The target was the bacterial host cell division inhibitor Icd-like protein.

Target sequence: MANIFCGKVTRNKTYLVSGYAVTRKGYTRSAQVTVEALSRDDAIIRATAQLCWEGLKYFKALRVLEITTPLISKLH

Starting antibody Fv, with each chain numbered sequentially: VH: QVQLVQSGAEVKKPGASVKVSCKAFGYTFTDHGIHWVRQAPGQGLEWVGWIDPEVGSTDYAQKFQGRVTMTRDTSISTAYMELSRLRSDDTAVYYCARDGDPDTHIRSLAYWGQGTMVTVSS VL: DIQMTQSPSSVSASVGDRVTIACRASQSVSNYLNWYQQRPGKAPQLLIYAASSLQSGVPSRFSGSGSGTDFTLTINSLQPEDFATYYCQQMKNEPSTFGGGTKLEIK

Predicted structure:
Amino acid sequence: MANIFCGKVTRNKTYLVSGYAVTRKGYTRSAQVTVEALSRDDAIIRATAQLCWEGLKYFKALRVLEITTPLISKLH
Amino acid sequence: QVQLVQSGAEVKKPGASVKVSCKAFGYTFTDHGIHWVRQAPGQGLEWVGWIDPEVGSTDYAQKFQGRVTMTRDTSISTAYMELSRLRSDDTAVYYCARDGDPDTHIRSLAYWGQGTMVTVSS
Amino acid sequence: DIQMTQSPSSVSASVGDRVTIACRASQSVSNYLNWYQQRPGKAPQLLIYAASSLQSGVPSRFSGSGSGTDFTLTINSLQPEDFATYYCQQMKNEPSTFGGGTKLEIK
């Protein structure tokens, strides 16, 4: 029920999340990722998970920017 | 020498929960991700999710989101998968498997546990 | 999510034959493509990683090729012990996904 009403009103937005993470060897490096998320806080959670999959851990988000993404993969 | 040893078979009723363990030997437990893969009788392999044992970060396939929880205890080199609100189509063998090293760009599941049969029946 | 499509779903062949199994990804997985062999009642065993690299201990009659979206596992000179089910798997993006499998039957 609630998801149906939320689906009518809100959609995921595209965010560019930038910050710093630590490699498996202990080096700190810049990191950024584009994610689809419901909010800025959700975007940080999703970015952290994606970067962890890539081996970049302890991500500290410094900037979260909502961007416009073409819907090319959704056009059919 | 790398070895993953899983807990024994489980028989559960619908609506119950099951927690499967996966104890790791022969390597530094926190250096490699642990994946969980299941296989229903006569069916293919299905990825359930994974955990990074160092930080405890997890991600799950969408169909399990909200019903599965993956955890670990680094003091005993053991990963866990808990699946709740069991139903008959959760009957499967559940495997744990070790990820490769992302720093060497080797992403593969070279080491698997022996599998844990979970049977859900009334 | 990245869908993995394997073909054929099953194949019958004779000892000594060359067998080719295809795997297609719905979007590029670069070379993050693995092949597994699974014998009945056993856990899967890694054959090929990184699309074309042979896992230690795997016979050289197995080979993998391809990159991006189209991948092939080839078994040269099929042996009786090769009767099994074969799976491809992408590990480029979470969630990781497997192909539907190819059952290899010996005539």

Every structure and binding outcome here was predicted, and none was measured.

## Design 1: heavy-chain R107F + light-chain M91Q

Heavy-chain R107F + light-chain M91Q ranked far worse than the starting antibody, which served as the first template. Heavy-chain Arg107 had rested against target Trp53 and hydrogen-bonded to its backbone, while light-chain Met91 had grazed the same residue. The variant could not be placed reliably on the target, and neither substitution could be blamed alone.

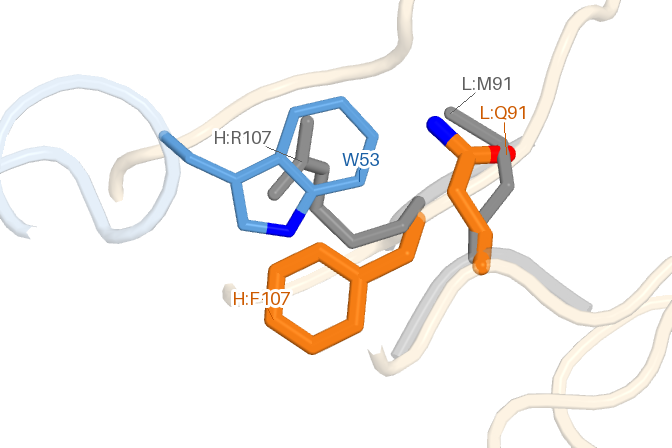
Heavy-chain R107F + light-chain M91Q laid onto the template's pose near target Trp53, with old side chains in gray, new ones in orange and target residues in blue. Here and below, any dashes link polar atoms that lie close in one sampled model; the text follows the consensus of the predictions, so the two can differ.

## Design 2: heavy-chain D101N

Heavy-chain D101N was predicted to be deleterious. Asp101, in CDR-H3, had only brushed target Arg24. Asparagine keeps the shape but drops the negative charge, so an attraction to the arginine may have been lost, though the new pose was too uncertain to tell.

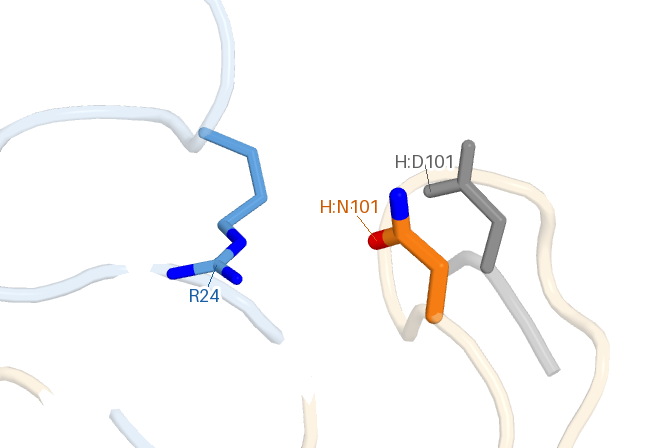
Heavy-chain D101N beside target Arg24.

## Design 3: light-chain E94P

With light-chain E94P, predicted affinity increased, and this design became the template. Both glutamate and proline lay against target Trp53 from this CDR-L3 position. Proline plausibly offered the aromatic ring a better nonpolar partner while stiffening the loop.

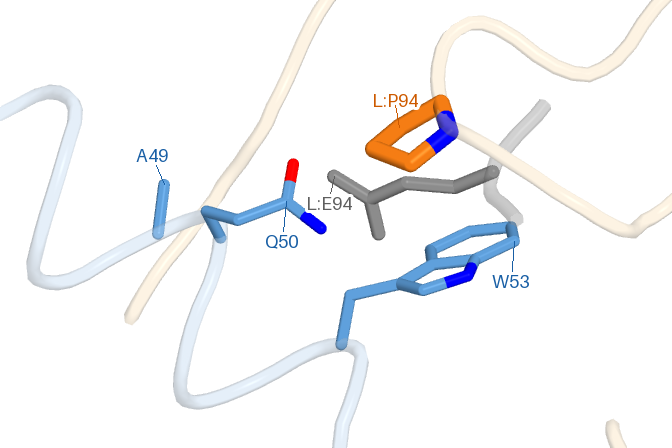
Light-chain E94P with target Ala49, Gln50 and Trp53.

## Design 4: light-chain P94Q + P95S

Light-chain P94Q + P95S was far inferior by the score. Gln94 kept the contact with target Trp53, and also met target Gln50 and hydrogen-bonded to its backbone. Ser95 skimmed Trp53, where Pro95 had made no lasting contact. However, the hydrogen bond from the light-chain Lys92 backbone to Trp53 disappeared. Removing two adjacent prolines may have loosened the loop at a cost the new contacts could not repay.

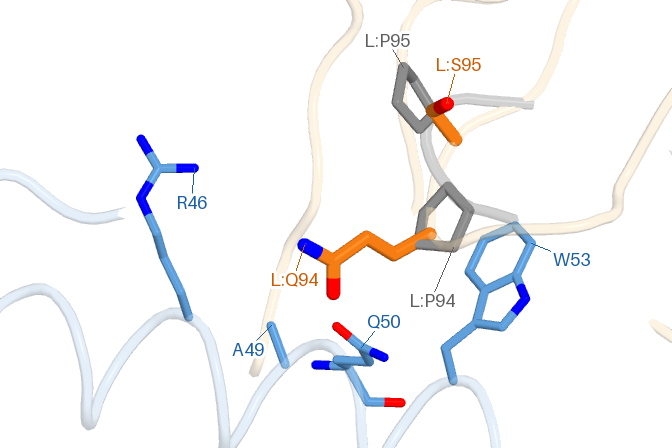
Light-chain P94Q + P95S with target Arg46, Ala49, Gln50 and Trp53.

## Design 5: heavy-chain D101W

The heavy-chain D101W design was expected to be a weaker binder. In the current template, Asp101 formed a salt bridge with target Arg24, which tryptophan hardly reached. Heavy-chain Pro102 also lost contact with target Gly55, and heavy-chain Arg107 let go of target Trp53. Together with D101N, this suggested that a small, negatively charged residue suited the position.

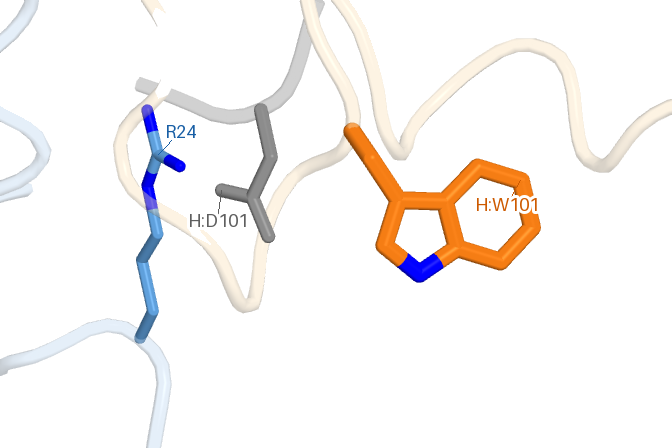
Heavy-chain D101W near target Arg24.

## Design 6: heavy-chain S57H + R107I

Heavy-chain S57H + R107I ranked better, and both substitutions were carried forward. In CDR-H2, Ser57 had touched only target Cys52, whereas histidine also reached Ala49 on the same helix. Ile107 gave up arginine's hold on target Trp53 and made no consistent contact of its own.

Elsewhere in the heavy chain, Asp103 left target Arg24, but Asp99 gained a salt bridge to that arginine and the Gly100 backbone gained a hydrogen bond to it. Heavy-chain Asp101 paired with target Lys25. This design alone could not divide the credit between the two substitutions.

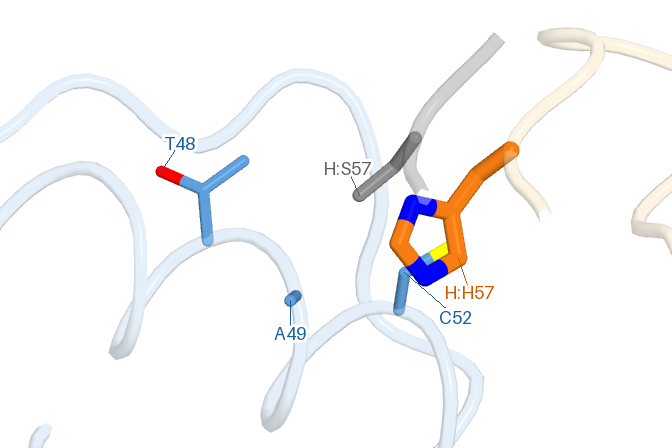
Heavy-chain S57H with target Thr48, Ala49 and Cys52.

## Design 7: heavy-chain I107R

Predicted affinity decreased with heavy-chain I107R, which restored arginine while keeping His57. Arg107 regained its packing and hydrogen bond with target Trp53, but the three new polar contacts to target Arg24 and Lys25 vanished. This isolated a benefit from isoleucine, probably an indirect one: it may have let CDR-H3 settle against those basic residues, whereas arginine added positive charge and engaged the target elsewhere.

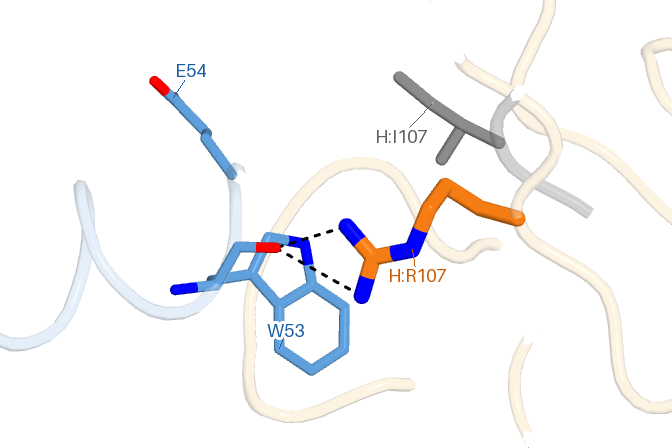
Heavy-chain I107R with target Trp53 and Glu54.

## Design 8: heavy-chain P102S

Heavy-chain P102S was inferior to the template by the score. Proline had nestled against target Arg24, Glu54 and Gly55, and serine held none of them. Heavy-chain Gly100, Asp101 and Asp103 also lost their contacts with target Arg24, Lys25 and Thr23, respectively. The proline ring seemed both to supply a packing surface and to position its neighbors.

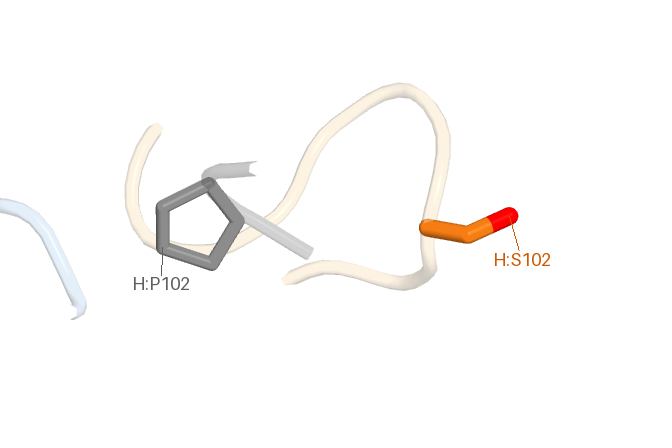
Heavy-chain P102S, with the old binder laid onto the new pose and no target residue close enough to draw.

## Design 9: heavy-chain P102Y + light-chain N93S

Heavy-chain P102Y + light-chain N93S was predicted to be strongly deleterious. Tyrosine, like serine, kept none of proline's contacts. Light-chain Asn93 had hydrogen-bonded to target Gln50, but the shorter Ser93 only grazed Gln50 and Trp53.

Heavy-chain Ile107 picked up target Trp53, while heavy-chain Val55, Gly100 and Asp101 lost their links to target Lys57, Arg24 and Lys25, respectively. The overlap with P102S suggested another disturbed CDR-H3, although either substitution could have contributed.

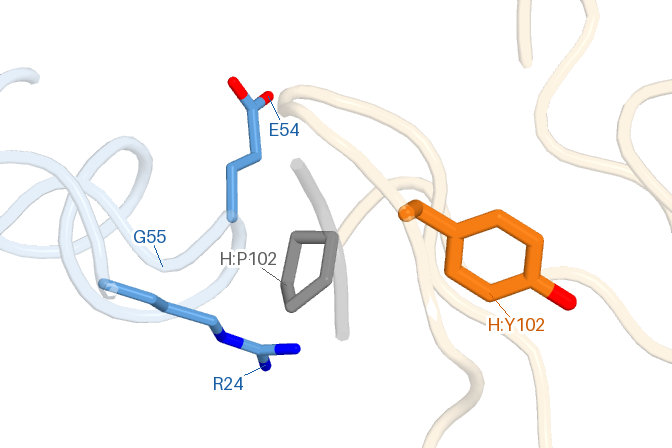
Heavy-chain P102Y with target Arg24, Glu54 and Gly55.

## Design 10: heavy-chain D59Y

Heavy-chain D59Y ranked far worse. Asp59, in CDR-H2, had made only a glancing contact with target Trp53. Tyrosine settled against target Ala49, while heavy-chain His57 exchanged that alanine for target Thr48. Heavy-chain Val55 lost target Lys57, and the salt bridge from heavy-chain Asp99 to target Arg24 broke. The large ring may have crowded its neighbors out of position.

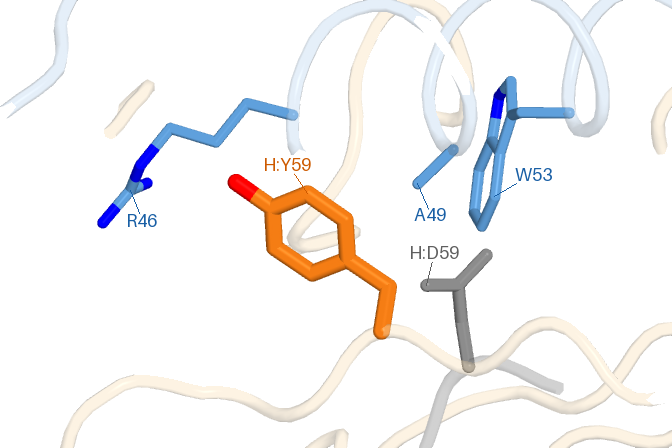
Heavy-chain D59Y with target Arg46, Ala49 and Trp53.

## Design 11: heavy-chain E54Y

With heavy-chain E54Y, predicted affinity decreased sharply. Glu54 had formed a salt bridge with target Lys57 and a hydrogen bond with target Tyr58. Tyrosine lay against both loop residues but made neither bond. Heavy-chain Asp52 lost its own salt bridge to Lys57, as did heavy-chain Asp101 to target Lys25. Aromatic packing apparently could not replace two acidic groups around the positive charge of Lys57.

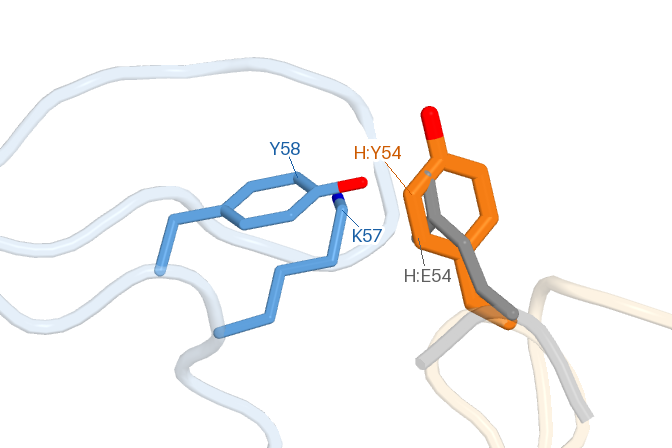
Heavy-chain E54Y with target Lys57 and Tyr58.

## Design 12: heavy-chain H57V

Heavy-chain H57V was predicted to be beneficial and gave the new template. Valine covered target Ala49 and Cys52, as histidine had, and heavy-chain Asp59 now reached Ala49 too. A compact, nonpolar side chain probably fitted these small helix residues more snugly.

The heavy-chain Pro102 backbone gained a hydrogen bond to target Arg24, while the three polar contacts acquired in design 6 disappeared. Those particular bonds were evidently not required for a better rank.

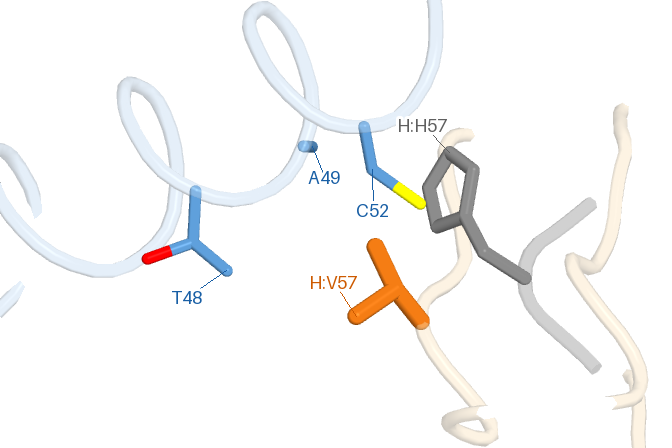
Heavy-chain H57V with target Thr48, Ala49 and Cys52.

## Design 13: heavy-chain D103E

Heavy-chain D103E was predicted to be neutral, so the template stayed. Aspartate had brushed target Arg24, and glutamate made similarly faint contacts with target Arg24, Lys25 and Gly55. With the charge preserved, extra length at this loosely engaged position seemed to matter little.

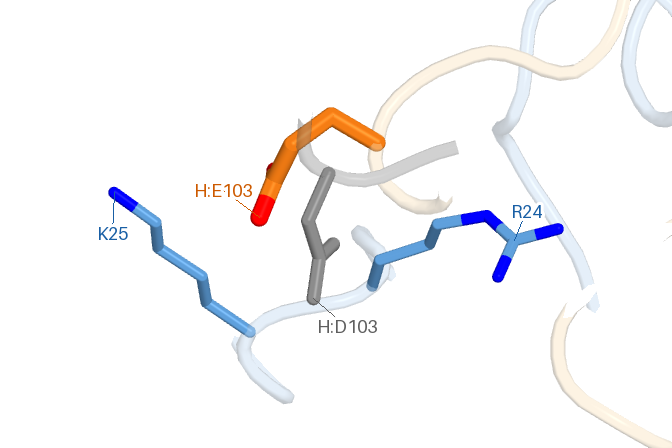
Heavy-chain D103E near target Arg24 and Lys25.

## Design 14: heavy-chain I34M

Heavy-chain I34M ranked about the same as the template and was not kept. Neither hydrophobic side chain made sustained contact with the target from this CDR-H1 position. The hydrogen bond between the heavy-chain Pro102 backbone and target Arg24 was lost without an evident penalty.

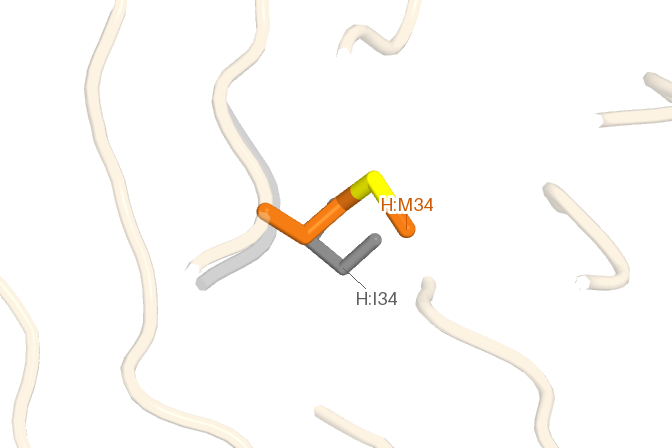
Heavy-chain I34M, with no target residue near enough to draw.

## Design 15: heavy-chain V57R

The heavy-chain V57R design was expected to be a much weaker binder. Arginine still touched target Ala49 and Cys52, but the antibody shifted on the target. Heavy-chain Asp59 lost Ala49, and heavy-chain Pro102 lost its hydrogen bond to target Arg24, although heavy-chain Asp99 regained its salt bridge there. A long, charged side chain probably could not fit this patch without displacing its surroundings.

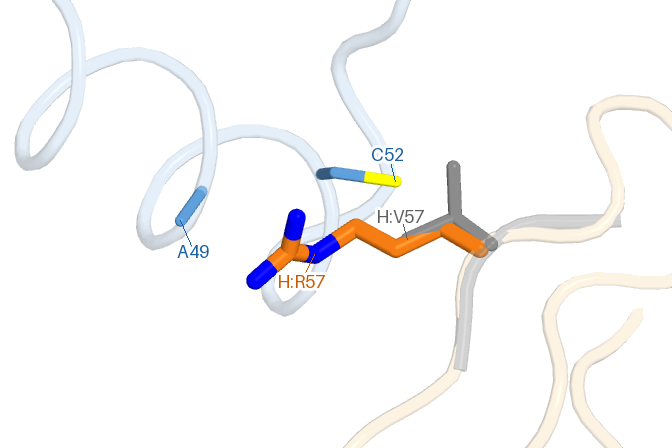
Heavy-chain V57R with target Ala49 and Cys52, the old binder laid onto the new pose.

## What the predictions favored

Design 12 was the best overall, carrying heavy-chain S57V + R107I and light-chain E94P. It ranked far better than the start, and its interface was modelled with moderate confidence.

Final sequence: VH: QVQLVQSGAEVKKPGASVKVSCKAFGYTFTDHGIHWVRQAPGQGLEWVGWIDPEVGVTDYAQKFQGRVTMTRDTSISTAYMELSRLRSDDTAVYYCARDGDPDTHIISLAYWGQGTMVTVSS VL: DIQMTQSPSSVSASVGDRVTIACRASQSVSNYLNWYQQRPGKAPQLLIYAASSLQSGVPSRFSGSGSGTDFTLTINSLQPEDFATYYCQQMKNPPSTFGGGTKLEIK

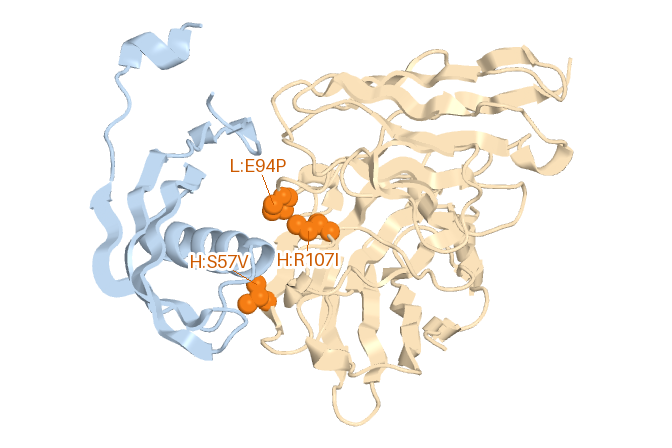
The final complex, with the target in pale blue, the binder in pale orange and side chains that differ from the start as orange spheres.

The predictions favored a largely aromatic and nonpolar pocket around target Trp53. Heavy-chain His35, Trp47 and Trp50 and light-chain Met91, Pro94 and Ser96 lined it, and the backbones of light-chain Met91 and Lys92 supplied hydrogen bonds. Beside it, target Ala49 and Cys52 were best served by a compact hydrophobic residue at heavy-chain position 57.

The target's loops called for polar partners. Acidic heavy-chain Asp52 and Glu54 paired with target Lys57, while Glu54 and neighboring Val55 also engaged target Tyr58. Target Arg24 hydrogen-bonded to heavy-chain His105 and the Pro102 backbone. In that CDR-H3 loop, the predictions preferred Asp101, Pro102 and Ile107, even though only the proline held a steady contact in the final model.

The predictions argued against tyrosine at heavy-chain position 59, arginine at heavy-chain positions 57 and 107, and removing the acids at heavy-chain positions 54 and 101. They also disfavored replacing heavy-chain Pro102 or the light-chain Pro94 and Pro95 pair, whose rings probably kept the binding loops in shape.